Side-chain replacements in an antibody Fv against a MerR family regulator

The target was a MerR family transcriptional regulator from Sphingobacteriaceae, possibly a single domain of it: MATEELIKATVFCTYHEIDYSFILLLEESGLLDLQLVEEEKFISHSQLQQLEQMTRLHQDLEINIAGIDAIVNLLQRMQEMREEMESMKNKLHFYE

The starting antibody Fv comprised VH and VL: VH: DVQLQESGPSLVKPSQTLSLTCSVTGDSVSRRQWSWIRKFPGNRLEYMGFVRNNGRTYYNPSLKSRISITRDTSKNQYYLDLNSVTTEDTATYYCANYLLDYWGQGTLVTVSA VL: DIVLTQSPATLSVTPGNSVSLSCRASQSIENVLHWYQQKSHESPRLLIKYADELESGIPSRFSGSGSGTDFTLSINSVETEDFGMYFCQQSFQTPSTFGGGTKLEIK

In silico complex, binder last:
């Protein structure tokens, strides 16, 4: 398994000025993985972009966990569809 | 070095609106989250609410929609309005950042006829 | 709301002696508990964050411990400047809440 930078969950909450309980709710819902190192909970660097997005949905729009889950899944599917469309466009070999 | 200073009247009559101003220096009101806290006679502290960097607010349910927190980013100030006050709202009012590591000096507001 | 219960309400101590102040939460707040000092006519001052992290500029005679529901603030060799009120505060869940305070006074 590749070595990855970690950030304390408490540091993330302090920096983004959010409740610690929100981090726990995301973990309980399978939207965030927390690593326990020496009795402290950590967030891998690879999760920060999506976590920041979920934080904005919660803070700015007051979307609950179920809504966040739905939105994150929809955004992922839209990205997959866009990639398929680019692949099909490339296979058509049009002059332009 | 963030500094906060409360200002406003020290005496308010029952049923009126208590209005306070917090002047912030050393940071931008629009970039952070900012709180109001009060301390009652007898040393009980109550977290009243905060305003987010996007202007949305949180209010403690104990205040039952009597509270309004607003801001003026051009003056780098944020405000507390507490409606329909009674003598039980007599307290020292503090402004503070969201993390509660920077506090104003506090202002005593007495609600009395 | 998460209730924080502080004990004792008043603690009398002779300068030079050590004391411990208790804060108990009504539910687990992990380590998301902070300690403040407030002297007469002053605003609260942050001493300890996240149960045991000493804030910059605070004397090392202050220390904190605990997690979950039970927390302790310890002051080694109390000095005359330490008298005043002490509050615990949780930022685990909104609304943030405070304990009722412990008054530290000269014996």
């Amino acid at each position: 398994m590749a070595t990855e930078e970690l950030i304390k969950a408490t540091v993330f909450c302090t920096y983004h000025e959010i409740d610690y309980s929100f981090i726990l709710l995301l973990e309980e819902s399978g939207l965030l993985d927390l690593q326990l190192v020496e009795e402290e909970k950590f967030i891998s660097h690879s999760q920060l972009q999506q976590l920041e997005q979920m934080t904005r949905l919660h803070q700015d729009l007051e979307i609950n966990i179920a809504g966040i889950d739905a939105i994150v899944n929809l955004l992922q599917r839209m990205q997959e569809m866009r990639e398929e469309m680019e692949s099909m466009k490339n296979k058509l070999h049009f002059y332009e | 070095d963030v500094q906060l200073q409360e200002s406003g009247p020290s005496l308010v009559k029952p049923s009126q609106t208590l209005s306070l101003t917090c002047s912030v220096t050393g940071d931008s009101v629009s970039r952070r989250q900012w709180s109001w806290i009060r301390k009652f006679p007898g040393n009980r502290l109550e977290y009243m609410g905060f305003v987010r960097n996007n202007g949305r607010t949180y209010y403690n349910p104990s205040l039952k929609s009597r509270i309004s927190i607003t801001r003026d980013t051009s003056k780098n100030q944020y405000y507390l309005d507490l409606n329909s006050v009674t003598t039980e709202d007599t307290a020292t009012y503090y402004c503070a950042n969201y993390l509660l590591d920077y506090w104003g000096q506090g202002t005593l507001v007495t609600v009395s006829a | 709301d998460i209730v924080l219960t502080q004990s004792p309400a008043t603690l009398s101590v002779t300068p030079g002696n050590s004391v411990s102040l208790s804060c108990r939460a009504s539910q687990s707040i992990e380590n998301v508990l902070h300690w403040y000092q407030q002297k007469s006519h002053e605003s609260p001052r942050l001493l300890i964050k996240y149960a045991d992290e000493l804030e910059s500029g605070i004397p090392s005679r202050f220390s904190g411990s605990g997690s979950g529901t039970d927390f302790t603030l310890s002051i080694n060799s109390v000095e005359t400047e330490d008298f005043g009120m002490y509050f615990c505060q949780q930022s685990f869940q909104t609304p943030s809440t405070f304990g009722g305070g412990t008054k530290l006074e000269i014996k």

The site centred on the target's E17–D19 loop, flanked by helical T10, T14, Y15, Y20, S21 and L24. Q59, D60 and E62 lay toward VH, and the strand residues K8, E40 and K41 toward VL. Numbering is sequential along each chain, and only antibody residues carry a VH or VL label.

All structures and binding effects here came from computation, not experiment. Each design was built on and compared with the best so far, called the reference.

The first design made VL F92L in CDR-L3, where phenylalanine packed against Y20, S21 and L24 while its backbone hydrogen-bonded to Y20 and S21. The result was a large predicted loss. No reliable binding pose emerged, suggesting that leucine could not cover this helical patch as the ring had.

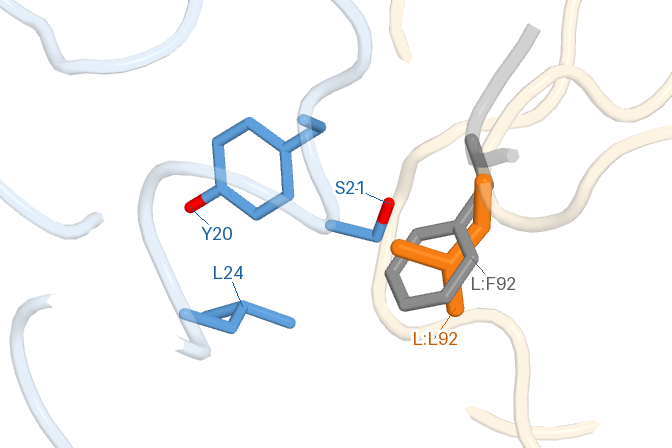
VL F92L beside Y20, S21 and L24, with the old side chain gray, the new one orange and target residues blue. In every panel, a dashed line is a polar contact in that particular model; some don't hold up in repeat predictions, and the text doesn't count them.

VH L99N replaced a CDR-H3 leucine that rested on T14. It gave a predicted gain and became the reference. Asparagine kept the packing and added a hydrogen bond to the T14 backbone, probably the advantage of a polar side chain here. Elsewhere, VH R32 settled against E17 and VL Y50 bonded to the T10 backbone, while VH N54 released D60.

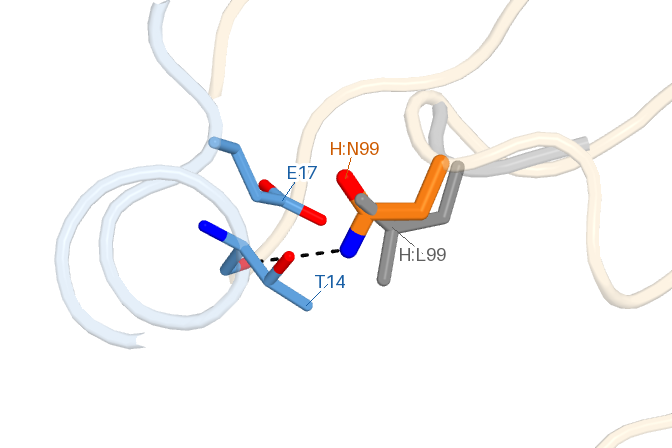
VH L99N with target residues T14 and E17.

VH Q33Y changed a CDR-H1 glutamine that packed on E17 and hydrogen-bonded to it through both backbone and side chain. A predicted loss followed. Tyrosine gave up the side-chain bond and reached Q59 instead, while VH R52 traded its Q59 bond for a salt bridge to E62. The bulky ring may have disturbed its neighbours.

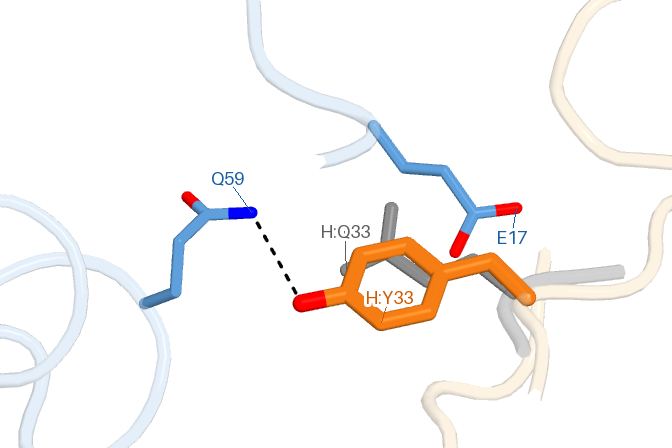
VH Q33Y with target residues E17 and Q59.

In CDR-L1, VL E30F removed a glutamate that lay on Y20 and L24, hydrogen-bonded to Y20 and formed a salt bridge with K41. Predicted binding was essentially unchanged, and the reference stood. Phenylalanine kept only the packing, so the polar contacts were apparently dispensable or offset by the ring.

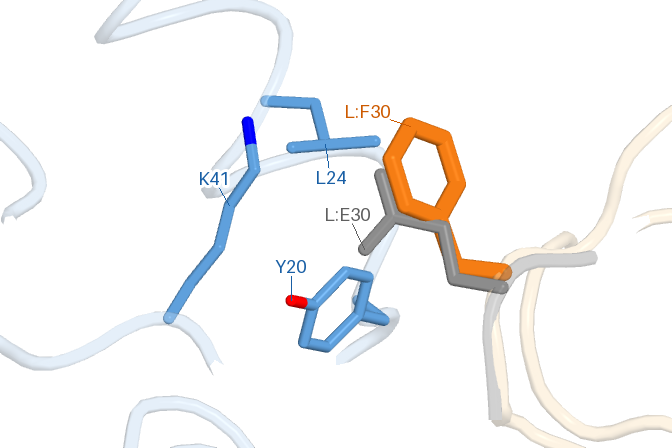
VL E30F with target residues Y20, L24 and K41.

The next design combined VH Q33N, at the glutamine holding E17, with VL E30Q, at the glutamate touching Y20, L24 and K41. The pair produced a predicted gain, and both were carried forward. VH N33 kept its backbone bond and packing with E17, while VL Q30 simply lay on Y20 and L24. Polar contacts had disappeared at both positions, so the contacts did not explain the gain, and this design alone could not apportion it.

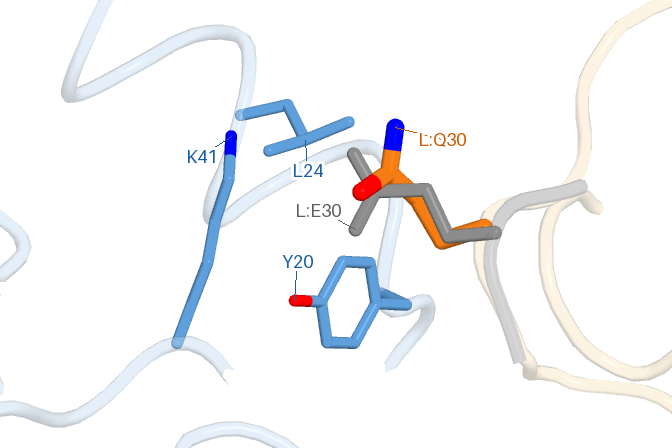
VL E30Q with target residues Y20, L24 and K41.

VH N33K then lengthened the side chain against E17 and made it positive. This brought a predicted loss. Lysine bonded to the E17 backbone and Q59 but formed no salt bridge, and VH R32 lost a hydrogen bond to the Y15 backbone. Since tyrosine had also reached Q59 and fared worse, the position seemed to prefer a compact residue.

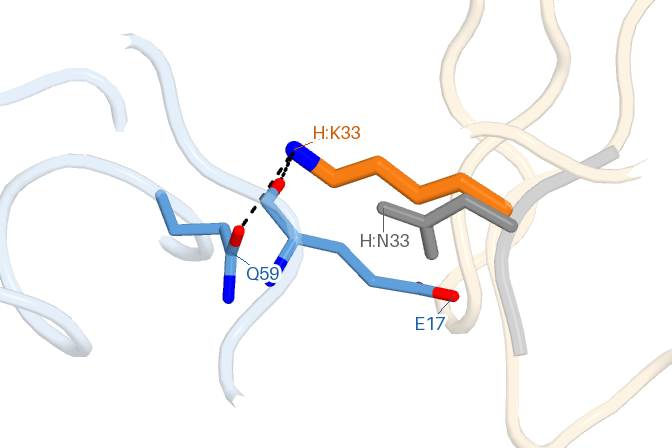
VH N33K with target residues E17 and Q59.

VL T94A, in CDR-L3, trimmed a threonine that hydrogen-bonded to D19 through its backbone and hydroxyl. The predicted loss was large. Alanine retained only the backbone bond, and the VH R32 bond to Y15, the VL Q30 packing on Y20 and the VL F92 backbone bond to Y20 all went. The hydroxyl probably steadied the surrounding interface.

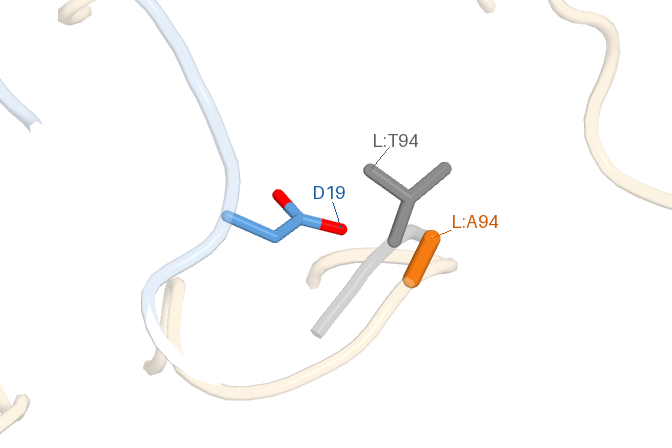
VL T94A with target residue D19.

VL T94L put a larger, nonpolar residue in place of the same D19-binding threonine. It registered a predicted loss. Leucine touched D19 without hydrogen bonding, and although VH Y98 gained packing on I18, it lost its own D19 bond. Bonds from VL F92 to S21 and VH R32 to Y15 also went. Bulk seemingly could not replace a donor beside the carboxylate.

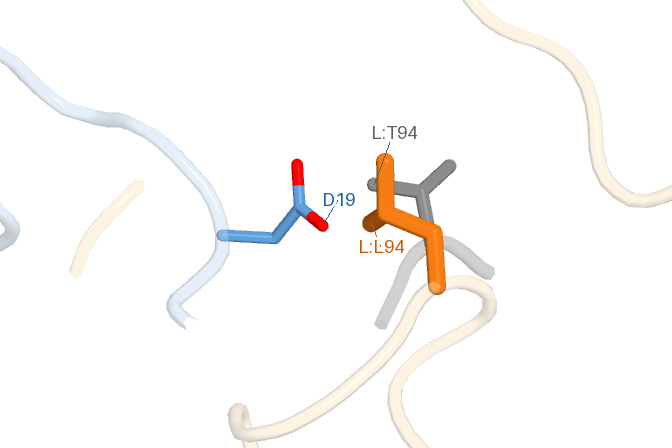
VL T94L with target residue D19.

VH R32F was paired with VL S91D. The CDR-H1 arginine had packed on E17 and bonded to the Y15 backbone, while the CDR-L3 serine only grazed D19 and Y20. Together they caused a large predicted loss. The model found no dependable pose. Either removing a positive charge near E17 or adding a negative one near D19 could have been responsible.

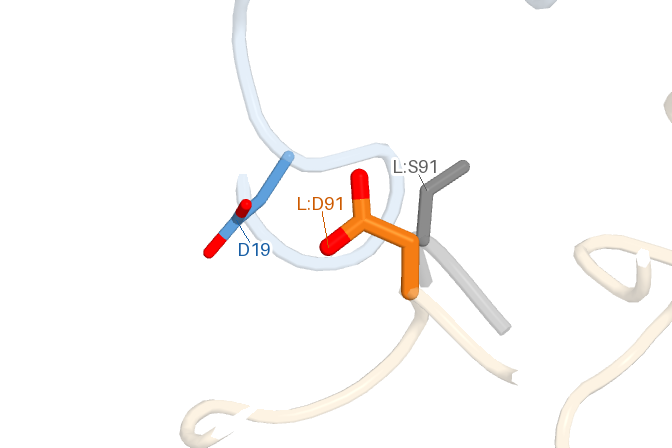
VL S91D near target residue D19, with the variant laid onto the earlier design's pose.

VH Y98E replaced the CDR-H3 tyrosine that packed on E17 and hydrogen-bonded to D19. A large predicted loss resulted. The binding pose became uncertain, plausibly because a ring had given way to a carboxylate facing an already acidic loop.

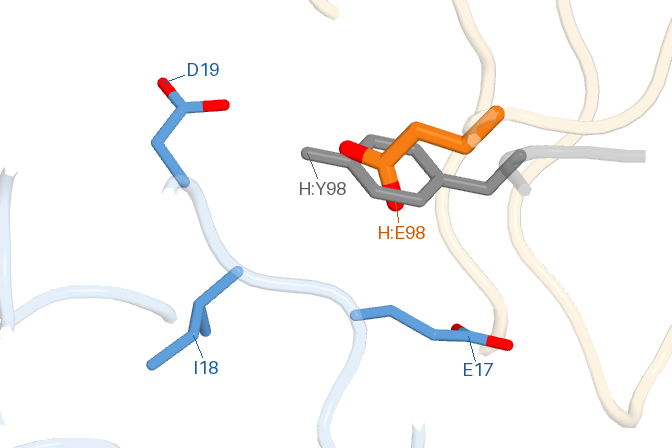
VH Y98E with target residues E17, I18 and D19.

VL Q30E, at the glutamine on Y20 and L24, came with VL E53V, at a CDR-L2 glutamate salt-bridged to K8. The combination showed a predicted loss. VL E30 recovered its Y20 hydrogen bond and K41 salt bridge but stopped packing on Y20, and VL V53 made no lasting contact. Losing the K8 pairing was a plausible cause, though it was not tested alone.

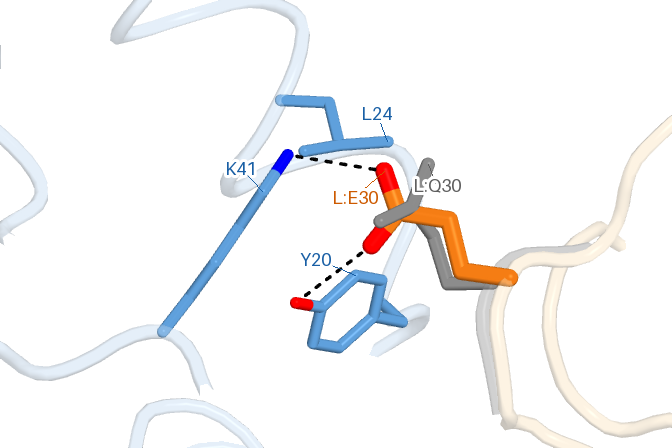
VL Q30E with target residues Y20, L24 and K41.

VL F92A removed the ring lying across Y20, S21 and L24. It led to a large predicted loss. As with leucine, no convincing pose remained. Both residues could in principle make the same backbone bonds, so the ring was probably what held that backbone in place.

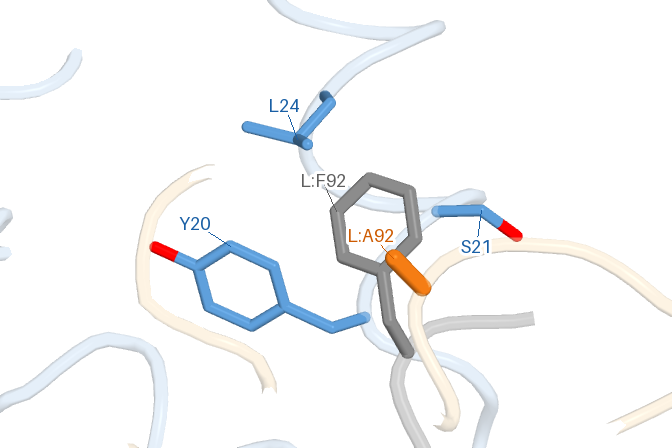
VL F92A with target residues Y20, S21 and L24.

VH R32Y exchanged the arginine contacting Y15 and E17 for an aromatic residue. The outcome was a predicted loss. Tyrosine still packed on E17 but offered neither the Y15 bond nor a positive charge, either of which may have mattered on this acidic surface.

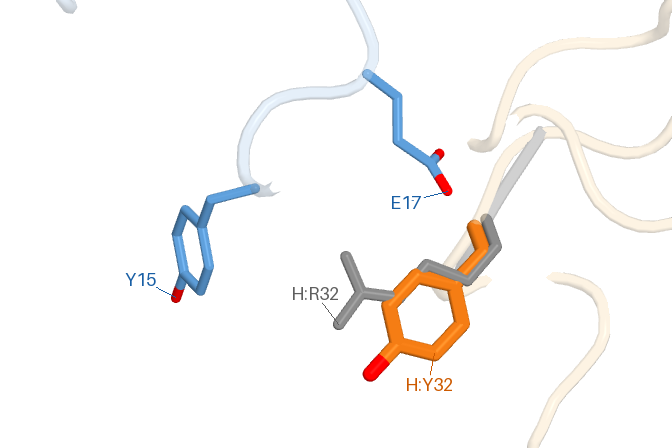
VH R32Y with target residues Y15 and E17.

VH Y98D and VL F92L together altered the tyrosine on E17 and D19 and the phenylalanine on Y20, S21 and L24. This design suffered a large predicted loss. It had no trustworthy pose, but VL F92L alone had already done that, so the aspartate's share was unknown.

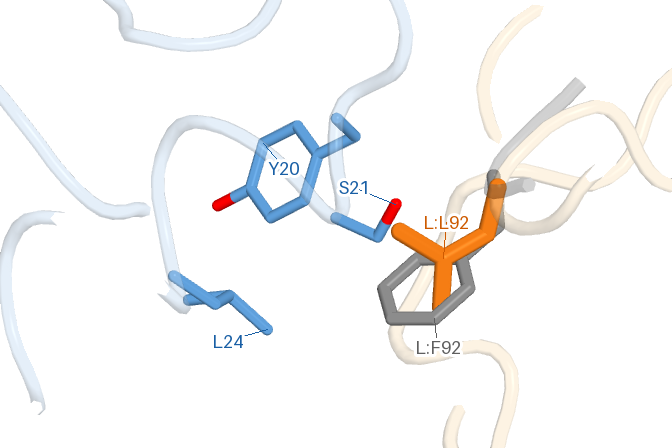
VL F92L near Y20, S21 and L24, with the variant laid onto the earlier design's pose.

VH R32F and VH Y98F changed residues that both packed on E17 and that hydrogen-bonded to Y15 and D19, respectively. They yielded a predicted loss. Both phenylalanines stayed on E17 without those bonds, and their effects could not be separated. A pose survived with VH R32F here, hinting that VL S91D had contributed to the earlier collapse.

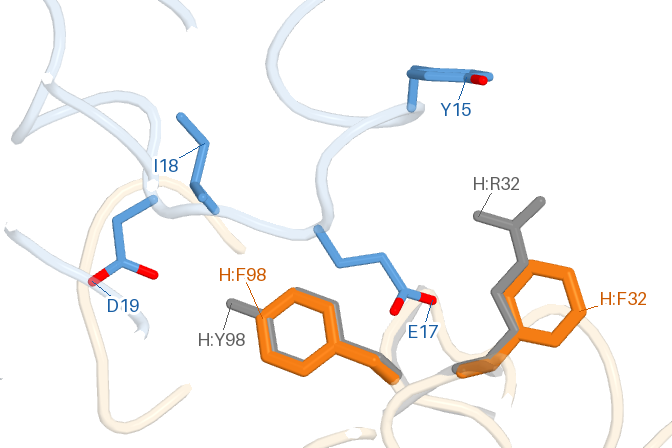
VH Y98F and VH R32F with target residues Y15, E17, I18 and D19.

VH Y98W enlarged the ring that sat on E17 and bonded to D19. A predicted gain made this the new reference. Tryptophan packed on both E17 and I18, while the D19 bond and the VH R32 bond to Y15 disappeared. Broader coverage of the loop apparently outweighed them, and neither bond was indispensable.

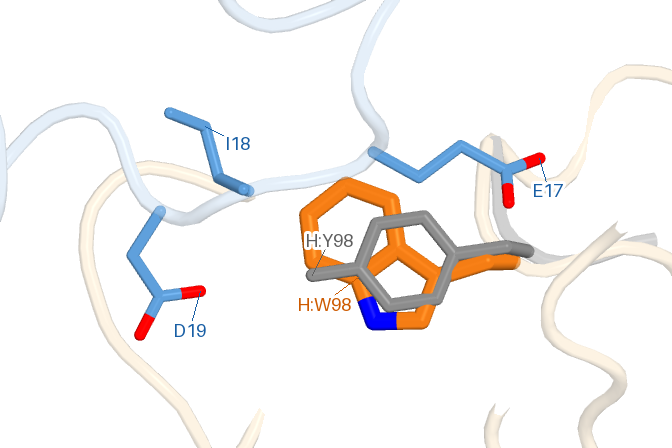
VH Y98W with target residues E17, I18 and D19.

VL Q30E was then made alone, at the glutamine resting on Y20 and L24. Predicted binding held about level, and glutamine was retained. Glutamate kept the packing and restored the K41 salt bridge without evident benefit. This indifference, albeit in a different background, pointed to VH Q33N for the earlier paired gain and VL E53V for the paired loss.

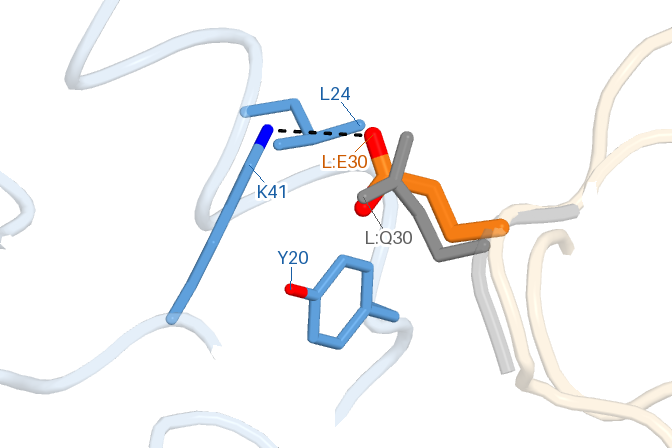
VL Q30E with target residues Y20, L24 and K41.

The best design carried VH Q33N, VH Y98W, VH L99N and VL E30Q, with a confidently modelled interface and a large predicted gain over the start: VH: DVQLQESGPSLVKPSQTLSLTCSVTGDSVSRRNWSWIRKFPGNRLEYMGFVRNNGRTYYNPSLKSRISITRDTSKNQYYLDLNSVTTEDTATYYCANWNLDYWGQGTLVTVSA VL: DIVLTQSPATLSVTPGNSVSLSCRASQSIQNVLHWYQQKSHESPRLLIKYADELESGIPSRFSGSGSGTDFTLSINSVETEDFGMYFCQQSFQTPSTFGGGTKLEIK

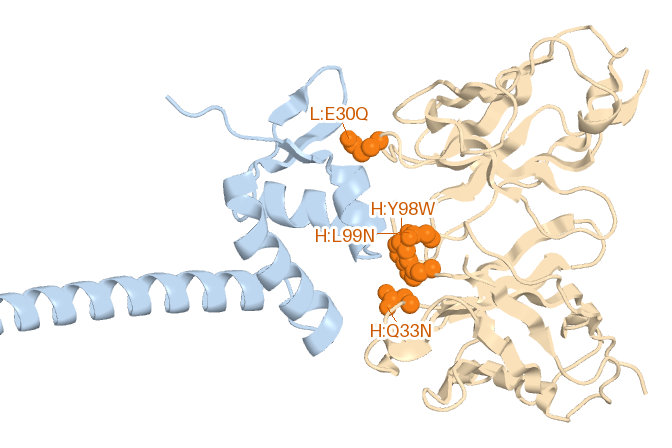
The whole final complex, with the target pale blue, the binder pale orange and side chains that differ from the start as orange spheres.

Overall, the predictions favored aromatic cover on either side of D19, with phenylalanine at VL 92 over Y20, S21 and L24, and tryptophan at VH 98 over E17 and I18. D19 itself was best served by the threonine hydroxyl at VL 94. They also favored asparagine at VH 99 for the T14 backbone, arginine at VH 32 beside E17 and, less directly, compact asparagine at VH 33 and glutamate at VL 53 opposite K8. VL 30 accepted glutamate, glutamine or phenylalanine. VH R52 on Q59, VH R56 on D60 and E62, VL Y50 on T10 and T14, VL N31 on E40 and VL V32 on Y20 completed the interface but were never varied.

The predictions argued against shrinking VL F92, putting a nonpolar residue at VL 94, placing long or bulky residues at VH 33, and adding acidic side chains facing the E17–D19 loop.